# Shaping a nanobody against a bacterial DUF4259 protein

The nanobody covers a mostly helical surface of a bacterial DUF4259 domain-containing protein, where basic side chains and an acidic stretch border a small nonpolar patch.

Target sequence: MWGERPWDNDQAADWLGGLMEKTSLPDKVRHTLRLANKGPDEETTPLLRAAAWCLIQLGHIYVWPVSELEDDLKLAIHALELVLQDEEYCYNEAIITKIKEEQKTLQERLDLICNKAS

Starting nanobody: QVQLVETGGGLVQTGGSLRLSCKASGRTSLLLEMGWFRQAPGKERDFVAKIDDVDDTTTYADSVKGRFTISRDNASNMVYLLMNNLKPEDTAVYYCAALSVLSEDPEFSESSAYWGQGTQVTVSS

This is the structural model for those sequences.
């Protein structure tokens, strides 16, 4: 055990990694996030935000595939920028504030990963 | 809901050319990939070509490389298959197919992909 997080041990990290591989959850999340590269669209907006939320919850070293994590976090941040451009989805200031908090969480995660890699 | 309609099939002589078109309508913003398959009488559907709906990356079956070209027009939701140097063994019903982000299986299958009705291509000797 090397820390206080639920996966800061071999048993939990191995189990979570196996779960990600068997479900292909990271791949499906990434495929959804890639729709952001087609531009803003009201059909994709709710899916983009839900997929980015998966990265908020599960986008950690020892949980998410390490070779994909940095790029997936960047893609999630970009996806939420497109969500913020959808004026119908962003119907009040409360939802906009929450989405900006989600972006901040993802950016902090990305910064942490980039610093730890050095 | 995505609907696919193929056009451009017909009769052509060996060595000839044909261009198939597929119009996608409905919830096309959720599409990840589009492709062409073909089915000769008494055979299973065979992969021909596919194109990524996000970045235009193309993939071809070995039997058609160098002769067939898949392309798309994003503005019109059209996918094309340009078939050159046609051979009698290219005779088949050609189907347009699309995979959505909502598909449970990332592969083109009857249950996970949207399929068109097909267009007949006949290559005469």

All structures here are computed, and the binding effects estimated from them have not been checked by experiment. Numbering runs sequentially along each chain, without an antibody scheme.

At the start, the binder's CDR1 loop reaches from target H31 and L35 to the acidic D41 and E43. CDR2 sets aspartates against target R34 and K38, while CDR3 meets target K28, T32 and L35. Each variant is made from and compared with the working design, the best one so far.

## The nonpolar patch and its charged borders

Problem: What does L31D+D53E+V101S do to the starting nanobody?

Solution: It is predicted to impair binding greatly. Originally, the backbone of binder L31 hydrogen-bonds to target K38, binder D53 forms a salt bridge with that lysine, and binder V101 rests on target T32 and L35. The variant cannot be placed reliably, so lost nonpolar contact at 101 is only one possible cause.

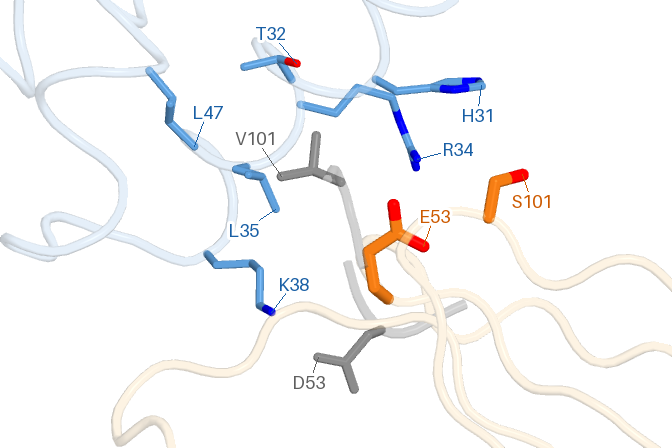
V101S and D53E are overlaid on the earlier pose near target T32, L35 and K38, with old side chains gray, new ones orange and target residues blue. Only one of the repeated predictions is pictured each time, with dashes for its possible hydrogen bonds; the text counts only contacts that most of the models share.

Problem: How does L32P+D53N+S103G fare?

Solution: Predicted binding is severely impaired, and no dependable pose emerges. In the working design, binder L32 lies against target H31 and L35, and binder S103 grazes target K28. Proline and glycine may alter loop shape, while asparagine removes a charge facing target K38.

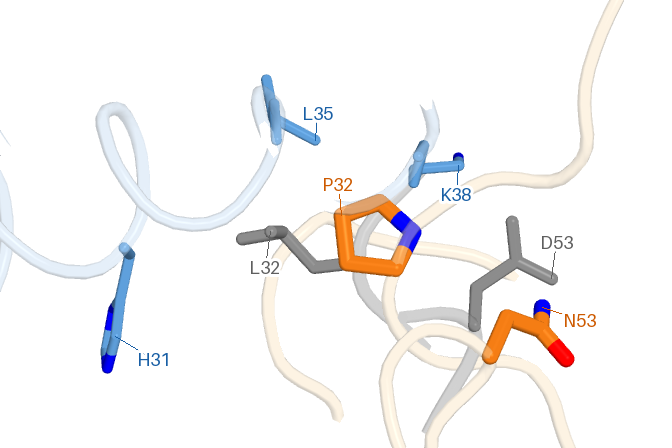
L32P and D53N are laid onto the earlier pose beside target H31, L35 and K38.

Problem: What follows from L30W+L32T?

Solution: The pair is predicted to impair binding. Binder L30 sits against target E43 and T44, whereas tryptophan hydrogen-bonds to the E43 backbone and reaches target L47. The smaller threonine only brushes target H31 and L35, and binder T28 and S29 lose their hydrogen bonds to target K38 and D41, respectively. These losses may outweigh the added reach.

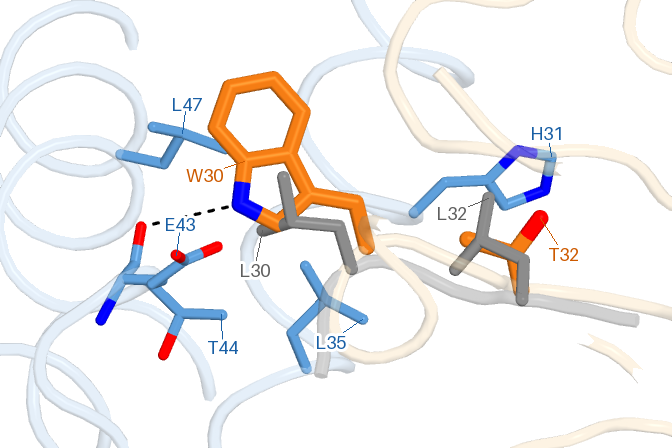
L30W and L32T appear with target H31, L35, E43, T44 and L47.

Problem: What is the effect of S29H+D52E?

Solution: A large impairment of binding is predicted. Binder S29 hydrogen-bonds to target D41, and binder D52 pairs with target R34. Both replacements are longer and might upset that spacing, but the variant's placement is too uncertain to tell.

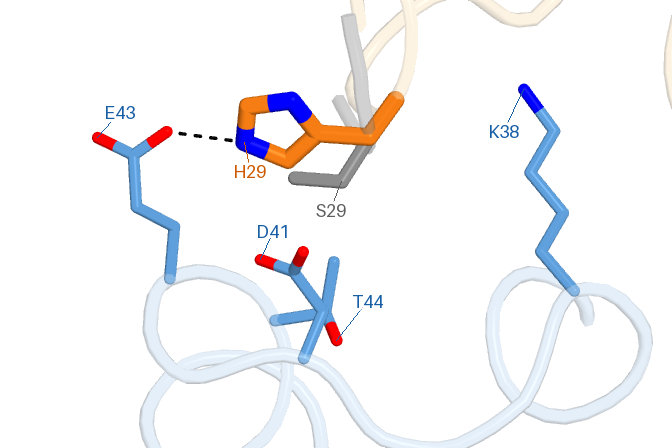
S29H is shown among target K38, D41, E43 and T44.

Problem: How does the design respond to L32R+V101A?

Solution: Modelled binding is greatly impaired, with no trustworthy pose. Binder L32 and V101 both cover target L35 in the working design. Putting a charge at one position and a smaller side chain at the other plausibly spoils that nonpolar cover.

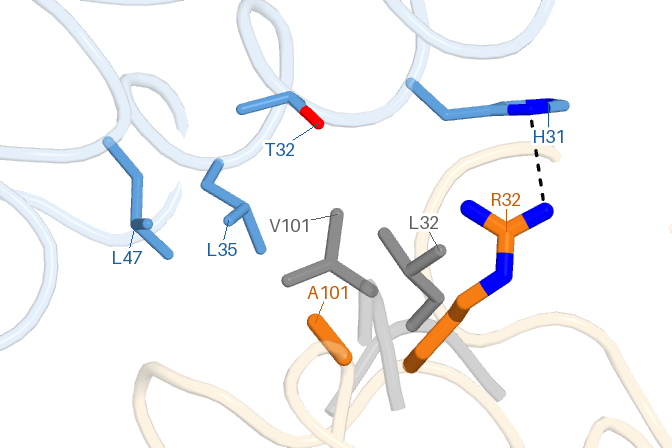
V101A and L32R are drawn with target H31, T32 and L35.

Problem: What happens with V101Q+E104Q?

Solution: This is predicted to impair binding sharply and yields no reliable pose. Binder E104 holds target K28 through its backbone, which glutamine could also do. Suspicion therefore falls on the longer, polar residue at 101, where valine meets target T32 and L35, though neither mutation is tested alone.

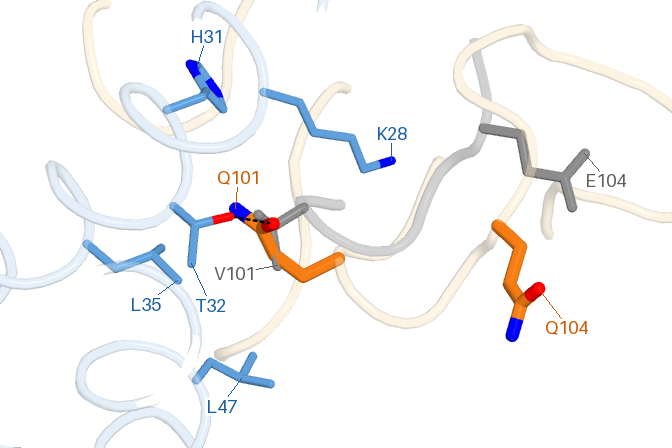
V101Q and E104Q appear near target K28, T32 and L35.

## The acidic edge

Problem: Where does S29K+L30M+L31Y lead?

Solution: Binding is expected to be heavily impaired. These binder positions ordinarily line target K38, D41, E43 and T44. Lysine might seem suited to the acids, but it replaces the serine that bonds to D41, and without a credible pose the cause stays open.

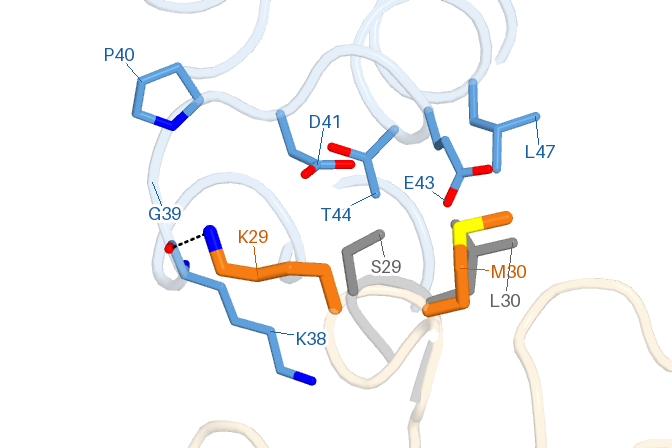
S29K and L30M are shown along target K38, D41, E43 and T44.

Problem: What comes of L30Y+P106F?

Solution: It is predicted to improve binding and becomes the working design. Binder Y30 keeps leucine's contact with target E43 and T44, extends to L47 and hydrogen-bonds to the E43 backbone. Binder F106 leans on target H31, where proline has no lasting contact.

Elsewhere, binder V54 gains contact with target N37, while binder R27 loses its salt bridge to target E43 and binder S29 stops packing against target D41. The rings probably help by covering more surface, but their shares cannot be separated.

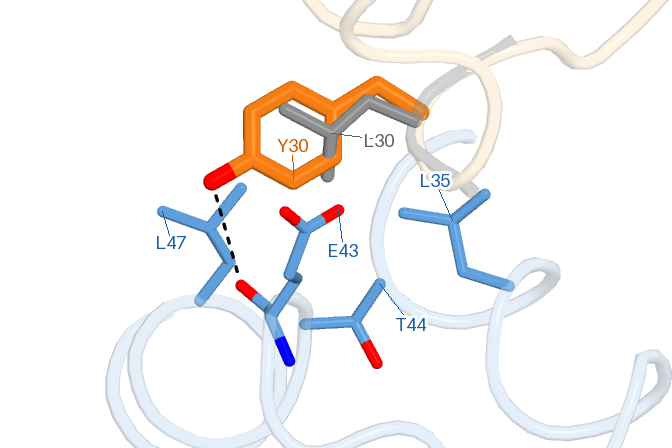
L30Y is drawn with target L35, E43, T44 and L47.

## The helix from target H31 to K38

Problem: How does T28Y+V54W+D55Y compare with this working design?

Solution: It is predicted to impair binding severely and has no convincing placement. Binder T28 only skims target K38, but binder V54 nestles against target R34, N37 and K38, and binder D55 pairs with R34. Crowding and the loss of a complementary charge are both plausible causes.

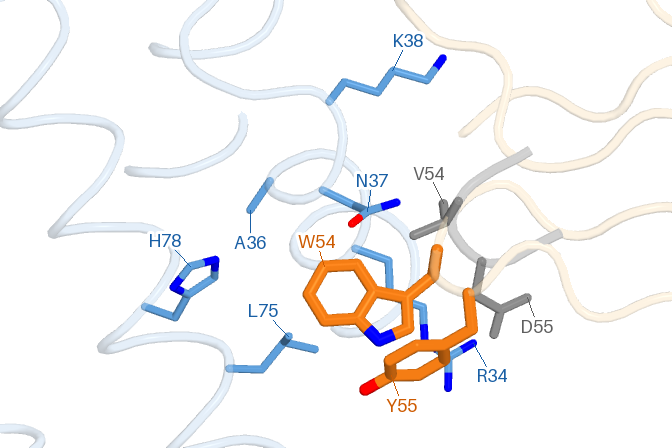
V54W and D55Y appear beside target R34, N37 and K38.

Problem: What does E33Y+D56G+L102F change?

Solution: Predicted binding improves, and all three mutations join the working design. None of the old residues touches the target steadily. Now binder Y33 lies against target H31 and hydrogen-bonds to it, while binder F102 meets target L47. Tyrosine offers both a ring and a polar group to histidine, and phenylalanine suits leucine, which may explain the gain. Binder G56 makes no steady contact, so its role is unclear.

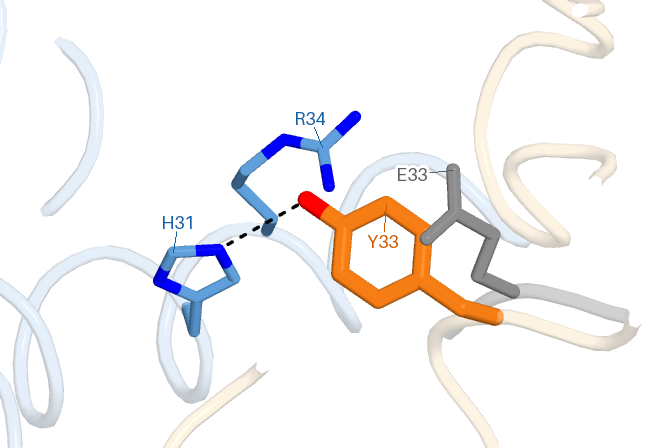
E33Y is shown with target H31 and R34.

Problem: What results from Y33N+D53G+V101P?

Solution: Computed binding is greatly impaired, and the pose is unresolved. The mutations remove the ring on target H31 and the acid paired with target K38, and constrain the binder backbone beside target T32 and L35. Any of these could contribute.

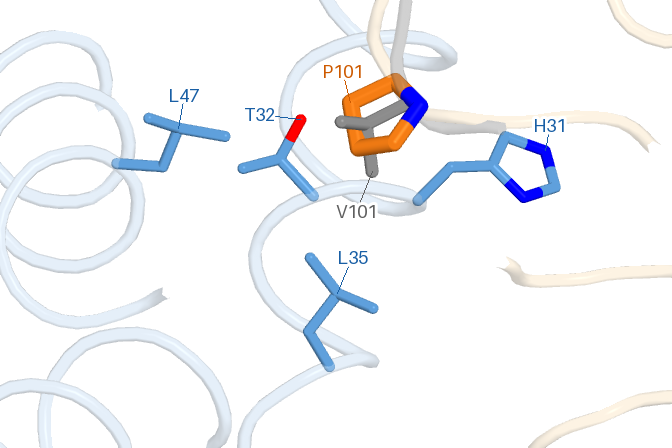
V101P is drawn near target H31, T32 and L35.

## CDR1 and the region around target D41

Problem: How does S29R+D53W turn out?

Solution: The prediction is a major impairment of binding. Bulky residues replace the serine bonded to target D41 and the aspartate paired with target K38. These sites may prefer short polar partners, although no firm pose shows what the replacements do.

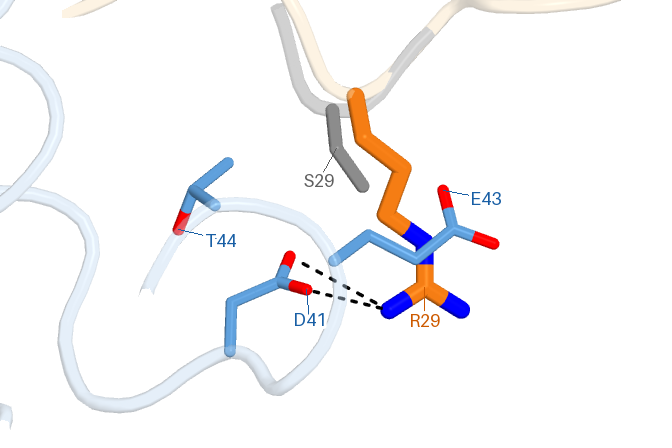
S29R appears with target D41, E43 and T44.

Problem: What about S29Y+Y30N+Y33L?

Solution: It is predicted to impair binding greatly. Binder Y29 trades serine's hydrogen bond to target D41 for bonds to target E43 and K38, and the backbone of binder T28 also bonds to K38. However, binder N30 gives up target E43, T44 and L47, merely grazing L35 and K38, and binder L33 loses target H31. The new bonds apparently cannot make up for what the original tyrosines supply.

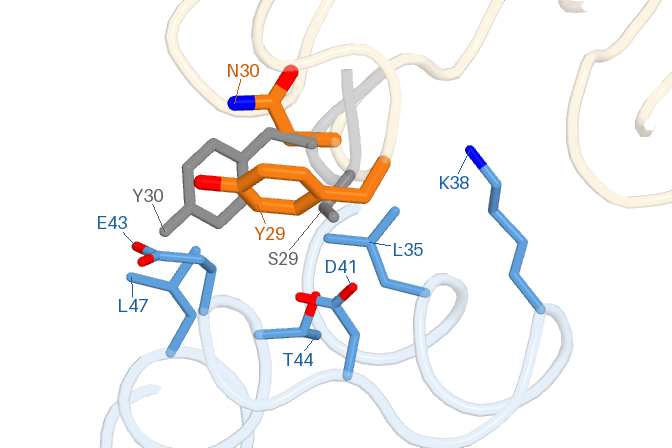
S29Y and Y30N are shown among target K38, D41, E43, T44 and L47.

Problem: How does S29K+Y30W+Y33L perform?

Solution: Modelled binding is strongly impaired. Binder K29 bonds to target K38 through its backbone and touches D41 without serine's hydrogen bond. Binder W30 retains target L47 and the E43 backbone bond, but loses the packing against E43 and T44. Binder L33 again misses target H31. A restored salt bridge from binder R27 to target E43 seems insufficient compensation.

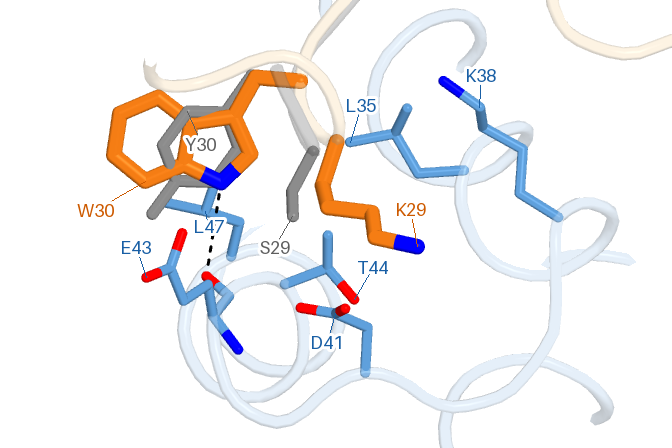
Y30W and S29K are drawn with target D41, E43, T44 and L47.

## Either side of target L35

Problem: What does V54H+V101T do?

Solution: It is predicted to impair binding drastically, leaving no reliable pose. Histidine adds bulk and polarity where valine meets target R34, N37 and K38. Threonine keeps valine's shape but brings a hydroxyl to the site facing target T32 and L35. One or both sites may need a compact nonpolar residue.

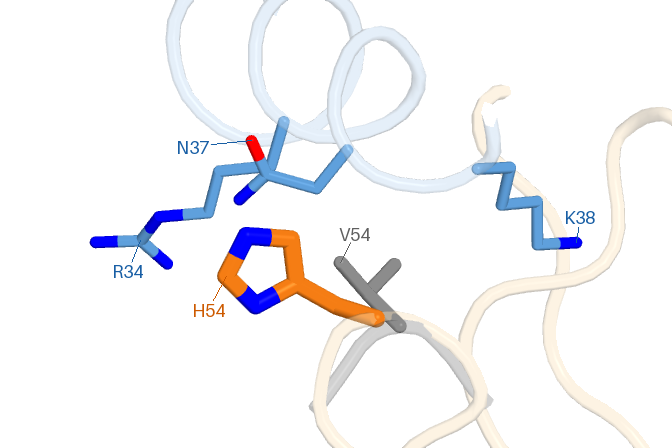
V54H appears beside target R34, N37 and K38.

Problem: What is the outcome of Y30G+L31I?

Solution: Predicted binding is impaired. Binder I31 preserves the backbone bond to target K38, but binder G30 loses target E43 and L47 and scarcely reaches L35 and T44. Binder V54 also loses target N37, while binder R27 regains target E43. The missing ring is the likelier cause.

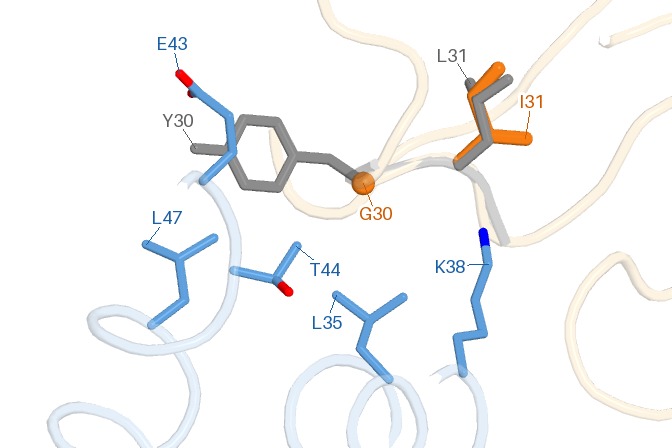
Y30G and L31I are shown with target L35, K38, E43, T44 and L47.

## CDR3 and target K28

Problem: What difference does E104D+F106Y make?

Solution: Predicted binding is essentially unchanged, so the working design stays. Binder D104 keeps the backbone bond to target K28. Binder Y106 holds target H31 but loses phenylalanine's contact with K28, while binder S103 gains a backbone bond to that lysine. These small shifts may balance out.

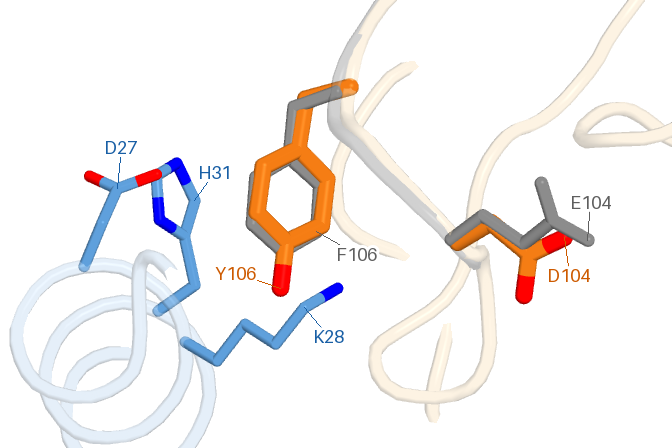
F106Y and E104D appear near target D27, K28 and H31.

Problem: How does Y30K+F106W fare?

Solution: It is predicted to impair binding greatly, and its placement is uncertain. Lysine lacks the ring that spans target E43, T44 and L47, and tryptophan may be too large beside target K28 and H31. Either could be responsible.

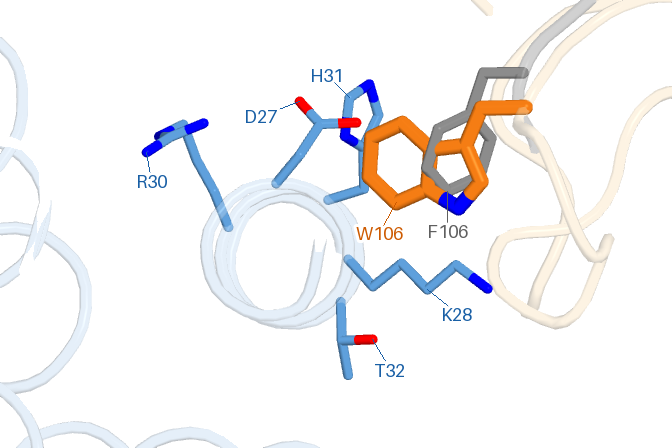
F106W is laid onto the earlier pose beside target K28, H31 and T32.

## The whole interface

The best design carries L30Y+E33Y+D56G+L102F+P106F. Together these mutations are predicted to improve binding greatly over the start, with moderate confidence in the modelled interface.

Final nanobody: QVQLVETGGGLVQTGGSLRLSCKASGRTSYLLYMGWFRQAPGKERDFVAKIDDVDGTTTYADSVKGRFTISRDNASNMVYLLMNNLKPEDTAVYYCAALSVFSEDFEFSESSAYWGQGTQVTVSS

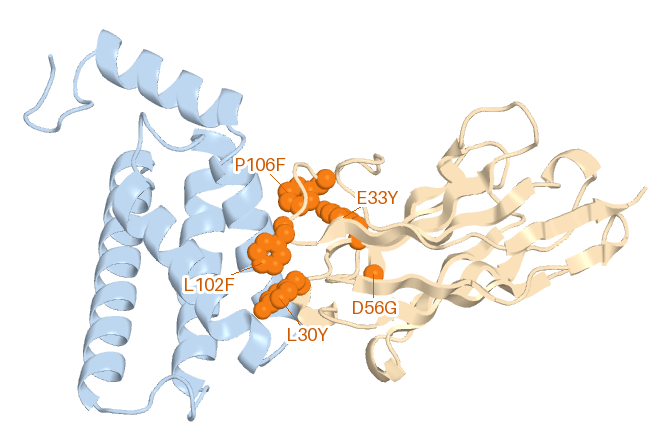
The final complex shows the target in pale blue and the binder in pale orange, with side chains that differ from the start as orange spheres.

The predictions favor aromatic side chains around target H31 and L47: tyrosines at binder 30 and 33, which both pack and hydrogen-bond, and phenylalanines at 102 and 106, with tyrosine apparently tolerated at 106. Because mutations always come in groups, these individual preferences are inferences.

The models also favor keeping nonpolar binder L32 and V101 over target L35, compact binder V54 beside target N37, and small, polar binder S29 at target D41. Binder aspartates 52, 53 and 55 complement target R34 and K38. Binder positions 31 and 104 bond through the backbone and keep those bonds after conservative changes. The changes to avoid, by these predictions, are polar residues or proline at binder 32 and 101, extra bulk at 29 and 54, replacement of those aspartates, and loss of the tyrosines at 30 and 33.